# An antibody against an Acinetobacter DUF1330 protein

The covered surface consists of a helix, the loop that follows it, and neighbouring strand and loop residues. It belongs to a DUF1330 domain-containing protein from Acinetobacter, and the binder is an antibody Fv. Every structure here, and every rise, fall or lack of change, is estimated by computation rather than measured.

Target sequence: MSAYIILIRKELKNKDEMKTYTTLARQASQGFNAEPIVFYGQSIALENIESDGVAIIKFSSMQEAQDWYRSDAYQQAKKHRDLAGEYIVILTEGLS

Starting design: VH: QVQLVQSGAEVKKPGASVKVSCKAFGYTFTSSGIHWVRQAPGQGLEWVGWINPNDGTARYAQKFQGRVTMTRDTSISTAYMELSRLRSDDTAVYYCARLLFSENELGYSWGQGTMVTVSS VL: DIQMTQSPSSVSASVGDRVTIACQASQYIEDVLNWYQQRPGKAPQLLIYADDILQSGVPSRFSGSGSGTDFTLTINSLQPEDFATYYCQQDPPHLWTFGGGTKLEIK

Predicted complex (target, then binder):
Amino acid sequence: MSAYIILIRKELKNKDEMKTYTTLARQASQGFNAEPIVFYGQSIALENIESDGVAIIKFSSMQEAQDWYRSDAYQQAKKHRDLAGEYIVILTEGLS
Amino acid sequence: QVQLVQSGAEVKKPGASVKVSCKAFGYTFTSSGIHWVRQAPGQGLEWVGWINPNDGTARYAQKFQGRVTMTRDTSISTAYMELSRLRSDDTAVYYCARLLFSENELGYSWGQGTMVTVSS
Amino acid sequence: DIQMTQSPSSVSASVGDRVTIACQASQYIEDVLNWYQQRPGKAPQLLIYADDILQSGVPSRFSGSGSGTDFTLTINSLQPEDFATYYCQQDPPHLWTFGGGTKLEIK
């Protein structure tokens, strides 16, 4: 079963930290089957949330997505994401 | 120190297949994915696909779906790209490439390229 | 999916000139626009990543900028070694798209 990491950016606070996060997160995705299917394109907040960008990353399994998230490389990247902006992040199983 | 070394030039006839190799040196082969890019003479760069060397999962550009297969042999740190049912417009230099990070700086390491010529 | 339109396809210029090369993406993708230089017979070499960050060792006469889906590479005082072909690329994880290239020729 595919799995999806959904990253909703509520507010970008620091562009330089965001660029650092993006670079390090790319390194952290090496060796994983991380497939970006949404990557901060046009998005519209229709109900009950403020957001200025959305990414959705497909993984081959819930376990792979968790291994990626818990990896030392991703957790180093996340320190910069925490400084860059406010996020809601959800991991969910897909239908196929 | 990081190097990607590719197999030598190939000449093929239409309808044949070609398999290009890319051997990695100077890093843990399974820690980074390998991209394949081609460039026909006098033309621009064209992405062919990507392979995860950990489990062999590959993604291909839509143009190449059904004709390209990417594999690897982790025991010899080598990635492969095989293109089947060759036609004259597959004549190109084929590159392998990987992301290369140093001190939070993004970079890429590229192989030297493999010329594949398809002619009757 | 993503298409990259690069213009002009070629430009003639003299040493010392300022040159601007444009790249338009079919959709916005944040912080993943790269610029490459390629000399004949060589693999491409990265100049700029994350829209506007210079790779180490790249001369400061090169700069990148972008707004929305529109990006530019600027070379502020052309040197003889700058006559080459330039490509833009979007490289979100594990997916690459290249522009068609711009050949910069000596006038």

Numbering runs sequentially along each chain. Antibody residues are labelled heavy or light; all others are the target's. Each step edits the current lead, initially the starting design, and is compared with it.

## Step 1: Heavy 99 and light 50

Glutamine goes in place of heavy Leu99, which lies against Arg26 and Gln30, and aspartate in place of light Ala50, whose backbone hydrogen-bonds to Lys19. Predicted affinity hardly moves, and neither edit is kept. The glutamine bonds to Gln30 and the aspartate to Thr23 and Arg26, but light Asp31 loses its salt bridge to Lys19, perhaps offsetting the gains.

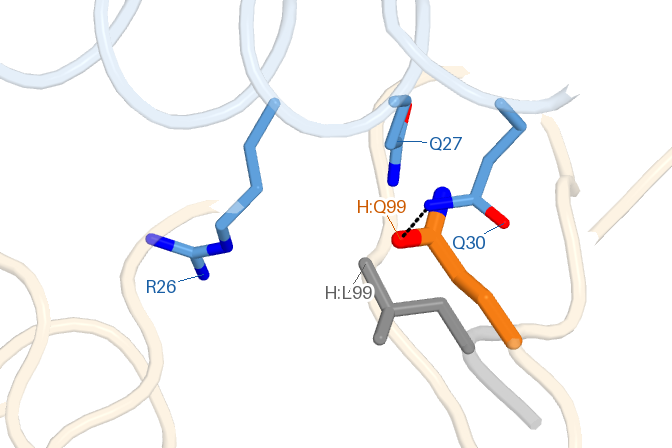
Glutamine (orange) in place of heavy Leu99 (gray), with target Arg26, Gln27 and Gln30 (blue). Here and below, any dashes link polar atoms that lie close in one sampled model; the discussion ignores those that don't recur across predictions.

## Step 2: Light 91

Tryptophan in place of light Asp91 replaces a salt-bridge partner of Arg26. Predicted affinity falls, so the aspartate stays. The ring rests against Arg26 but cannot balance its charge, a likely reason for the drop.

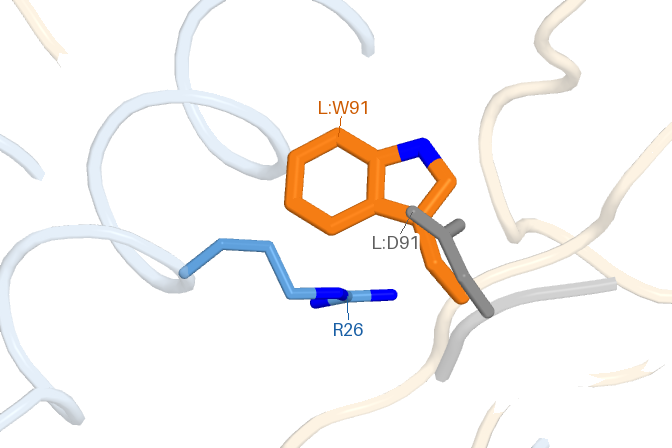
Tryptophan in place of light Asp91, with target Arg26.

## Step 3: Heavy 33

Asparagine goes in place of heavy Gly33, whose backbone hydrogen-bonds to Gln30. Predicted affinity rises sharply, and this becomes the current lead. The backbone bond survives, and the new amide bonds to the backbone of Gly31. A polar side chain probably engages this loop as glycine cannot.

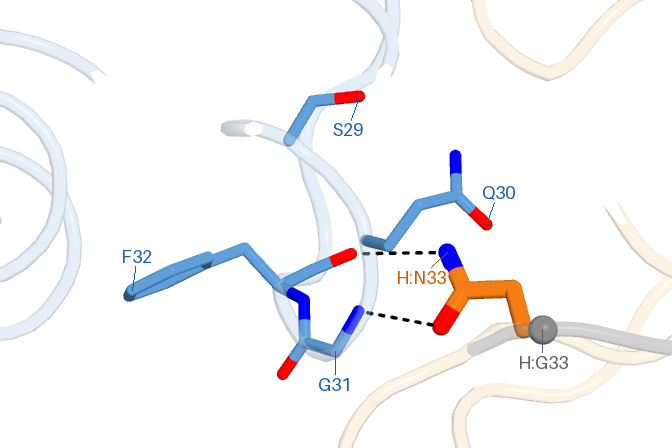
Asparagine in place of heavy Gly33, with target Ser29 through Phe32.

## Step 4: Heavy 31 and 52

This step puts glutamine in place of heavy Ser31, which grazes the loop, and serine in place of heavy Asn52, which hydrogen-bonds to Gly31 and target Asn33. Predicted affinity stays level, and the current lead stands. Both new residues make little contact, and heavy Asn33 loses its Gly31 bond, suggesting that individual loop bonds are dispensable.

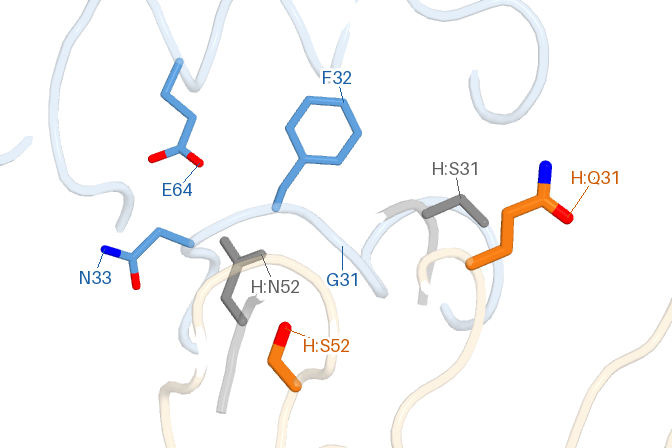
Serine in place of heavy Asn52 and glutamine in place of heavy Ser31, with target Gly31 through Asn33.

## Step 5: Heavy 30

Valine is tried in place of heavy Thr30, which only brushes Gly31. With predicted affinity essentially unchanged, threonine stays. Valine is equally peripheral, which probably explains the indifference.

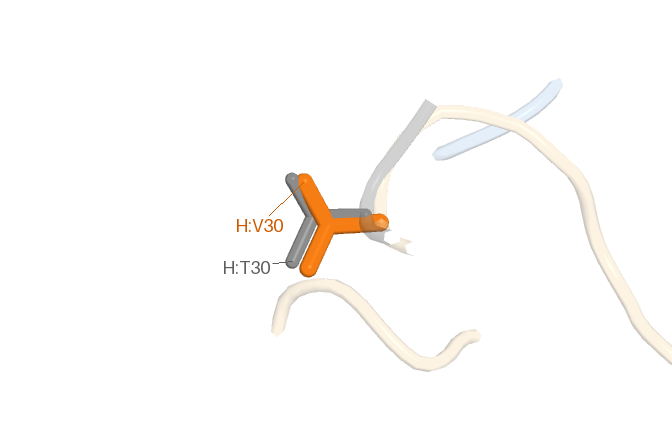
Valine in place of heavy Thr30, with no target residue near enough to draw.

## Step 6: Heavy 32 and light 30

Aspartate goes in place of heavy Ser32, which skims Gln30 and Gly31, and tyrosine in place of light Glu30, which pairs with Arg9 and contacts Tyr40. Predicted affinity falls steeply, and both edits are dropped. The variant cannot be placed reliably on the target, so its contacts are unknown. Removing Arg9's charge partner may matter, but either edit could be responsible.

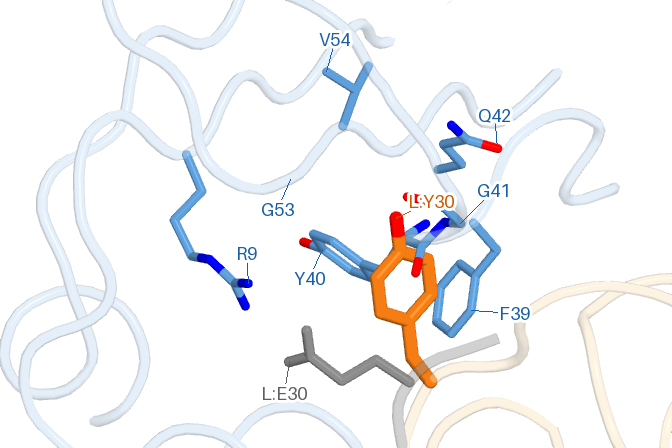
Tyrosine in place of light Glu30, overlaid on the earlier design's pose, with target Arg9, Phe39 and Tyr40.

## Step 7: Light 91

Glutamate in place of light Asp91 lengthens the acid paired with Arg26. Predicted affinity holds steady, and aspartate is retained. Glutamate preserves the salt bridge that tryptophan loses, so charge seems more important than exact length.

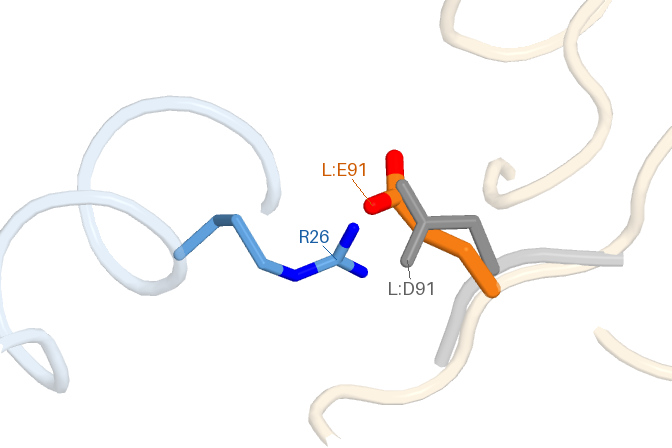
Glutamate in place of light Asp91, with target Arg26.

## Step 8: Heavy 99 and 105

The edits are aspartate in place of heavy Leu99, which touches Arg26, Gln27 and Gln30, and tyrosine in place of heavy Glu105, which scarcely reaches Thr23. Little happens to predicted affinity, and neither is adopted. Both replacements merely graze the target, so the leucine's packing appears expendable.

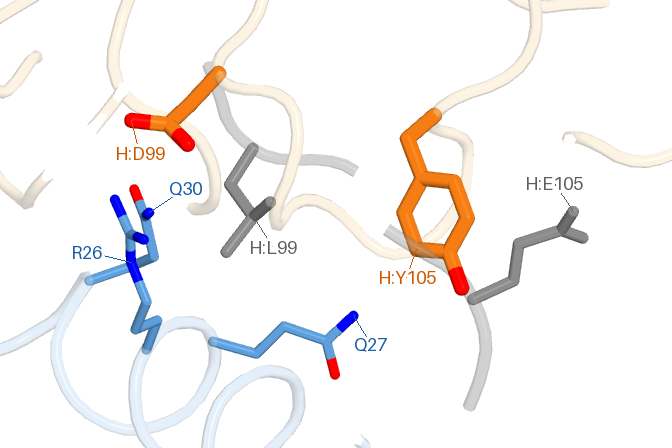
Aspartate in place of heavy Leu99 and tyrosine in place of heavy Glu105, with target Arg26, Gln27 and Gln30.

## Step 9: Heavy 55 and light 49

Arginine goes in place of heavy Asp55, which hydrogen-bonds to target Asn33 near the like-charged Glu64, and glycine in place of light Tyr49, a framework residue brushing Thr23. Predicted affinity falls, and the pair is discarded. Arginine gains a salt bridge to Glu64 but gives up the hydrogen bond, while glycine has no stable contact. These changes do not reveal which edit is costly.

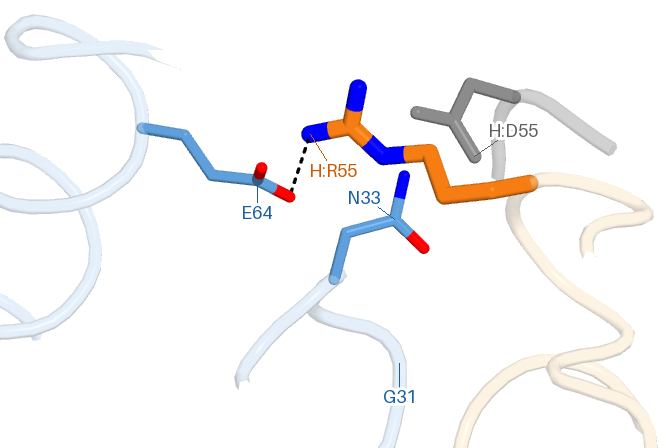
Arginine in place of heavy Asp55, with target Gly31, Asn33 and Glu64.

## Step 10: Heavy 33

Next is histidine in place of heavy Asn33, which bonds to Gln30 and Gly31. Predicted affinity is much the same, so asparagine remains. The ring lies along the loop and hydrogen-bonds to the backbones of Gly31 and Phe32. Either polar side chain apparently suits this exposed backbone.

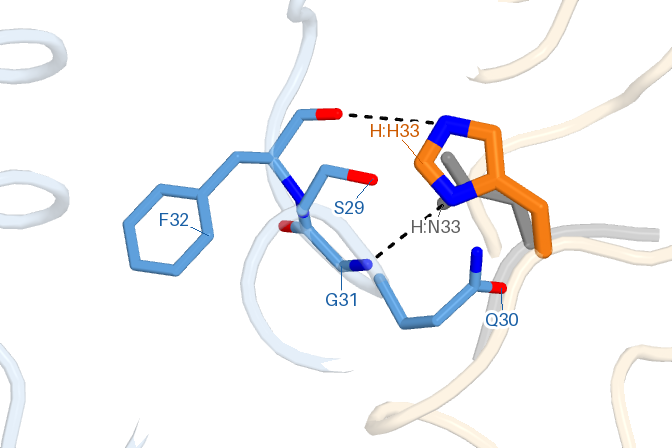
Histidine in place of heavy Asn33, with target Ser29 through Phe32.

## Step 11: Light 31 and 53

Tyrosine goes in place of light Asp31, salt-bridged to Lys19, and arginine in place of light Ile53, which leans on the same lysine. Predicted affinity rises, and both edits enter the current lead. Tyrosine settles against Met18 and Lys19, while arginine hydrogen-bonds to Thr20 and the backbone of Asp16. Wider coverage of the helix may outweigh the lost salt bridge, though neither edit can be credited alone.

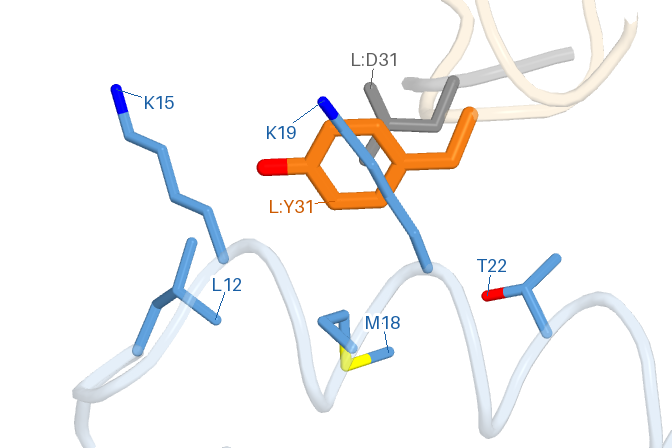
Tyrosine in place of light Asp31, with target Met18, Lys19 and Thr22.

## Step 12: Heavy 32

Asparagine is tried in place of heavy Ser32, which only just meets Gln30. A fall in predicted affinity leaves serine in place. Asparagine hydrogen-bonds to Gln30, but heavy Leu99 and heavy Phe101 lose some helix contact. The larger side chain may disturb the fit.

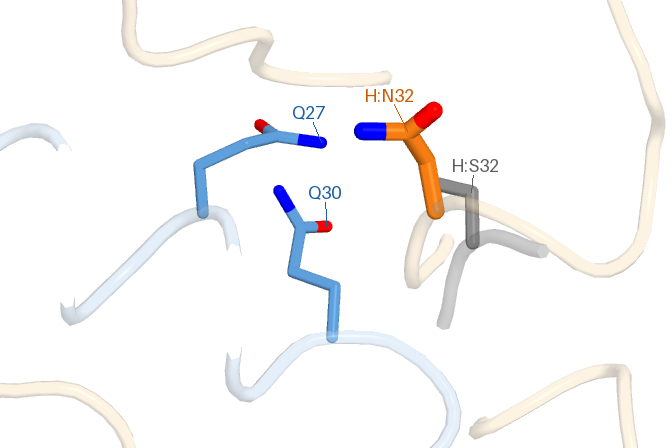
Asparagine in place of heavy Ser32, with target Gln27 and Gln30.

## Step 13: Light 93

Isoleucine goes in place of light Pro93, which rests on Pro36. Predicted affinity rises, making this the current lead. Isoleucine contacts Phe39 and Ile57, and its branched side chain probably fills this hydrophobic patch more fully.

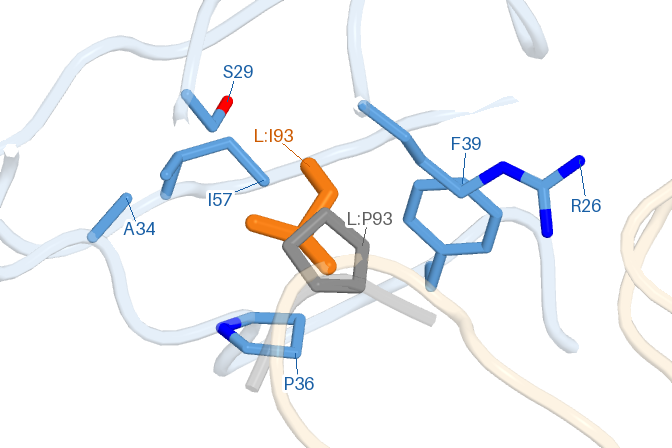
Isoleucine in place of light Pro93, with target Pro36, Phe39 and Ile57.

## Step 14: Heavy 31 and 54

This step puts glycine in place of heavy Ser31, at the loop's fringe, and serine in place of heavy Asn54, which hydrogen-bonds to the Gly31 backbone. Predicted affinity barely shifts, and neither is kept. Glycine stays marginal and serine makes the same bond, a plausible explanation.

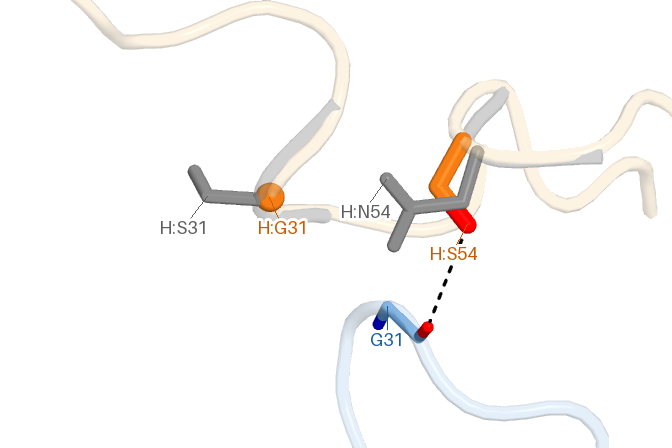
Glycine in place of heavy Ser31 and serine in place of heavy Asn54, with target Gly31.

## Step 15: Light 31 and 32

Asparagine goes in place of light Tyr31, which covers Met18 and Lys19, and serine in place of light Val32, which touches Arg26 and Phe39. Predicted affinity is about level, so the current lead stands. Asparagine hydrogen-bonds to Lys19 and serine to Arg26, apparently compensating for lost packing.

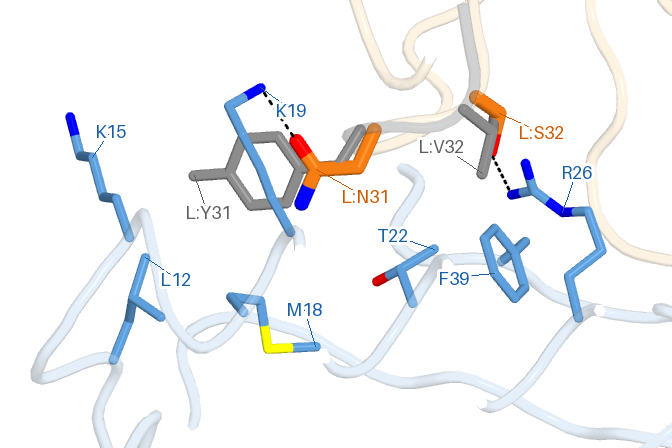
Asparagine in place of light Tyr31 and serine in place of light Val32, with target Met18, Lys19, Arg26 and Phe39.

## Step 16: Heavy 32

Alanine is tried in place of heavy Ser32, which now hydrogen-bonds to Gln30. Predicted affinity shows no clear change, and serine stays. Alanine loses the bond, whereas asparagine makes it and fares worse, so small size seems to count for more.

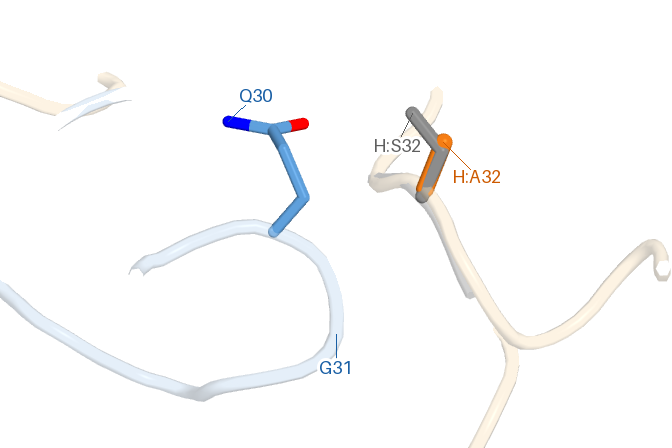
Alanine in place of heavy Ser32, with target Gln30 and Gly31.

## Step 17: Heavy 101 and light 94

Serine goes in place of heavy Phe101, which spans Thr23, Leu24 and Gln27, and asparagine in place of light His94, which hydrogen-bonds to the backbones of Ser29 and Phe32. Predicted affinity remains similar, and neither edit is carried forward. Serine hardly reaches the helix, but asparagine bonds to Gln30 and the Ala34 backbone, possibly balancing the loss.

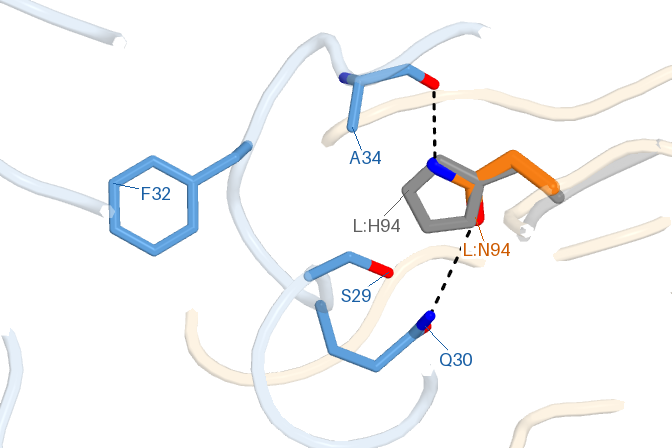
Asparagine in place of light His94, with target Ser29, Gln30, Phe32 and Ala34.

## What this target wants from a binder

The step 13 design ranks best, with predicted affinity far above that of the start and a confidently modelled interface. It carries asparagine in place of heavy Gly33, tyrosine in place of light Asp31, arginine in place of light Ile53 and isoleucine in place of light Pro93.

Final design: VH: QVQLVQSGAEVKKPGASVKVSCKAFGYTFTSSNIHWVRQAPGQGLEWVGWINPNDGTARYAQKFQGRVTMTRDTSISTAYMELSRLRSDDTAVYYCARLLFSENELGYSWGQGTMVTVSS VL: DIQMTQSPSSVSASVGDRVTIACQASQYIEYVLNWYQQRPGKAPQLLIYADDRLQSGVPSRFSGSGSGTDFTLTINSLQPEDFATYYCQQDPIHLWTFGGGTKLEIK

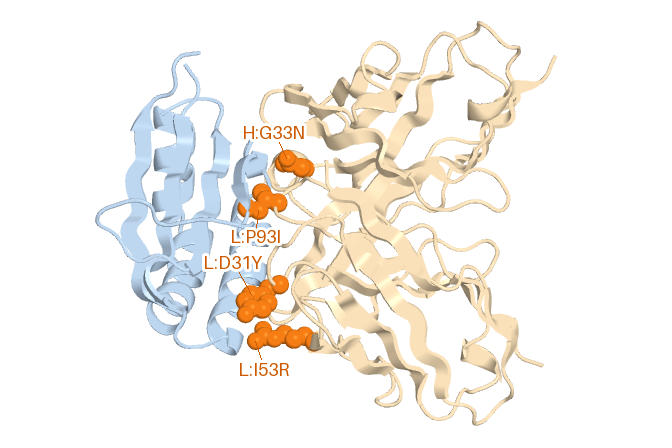
The final complex, with the target pale blue, the binder pale orange and side chains that differ from the start as orange spheres.

At the loop from Gln30 to Ala34, the predictions favor asparagine or histidine at heavy 33, able to hydrogen-bond to target backbone, beside a small serine or alanine at heavy 32. The hydrophobic patch at Phe39 and Ile57 is better served by isoleucine than proline at light 93.

Along the helix, they favor an acid at light 91 near Arg26, although that salt bridge is absent from the final model. They also favor light Tyr31 together with light Arg53 around Lys19, with a polar pair at light 31 and 32 doing about as well. Heavy 30, 31 and 99 appear tolerant.

The predictions argue against tryptophan at light 91 and larger residues at heavy 32. Less certainly, because the evidence comes from paired edits, they favor keeping light Glu30 opposite Arg9, heavy Asp55 opposite target Asn33, and light Tyr49 beside Thr23.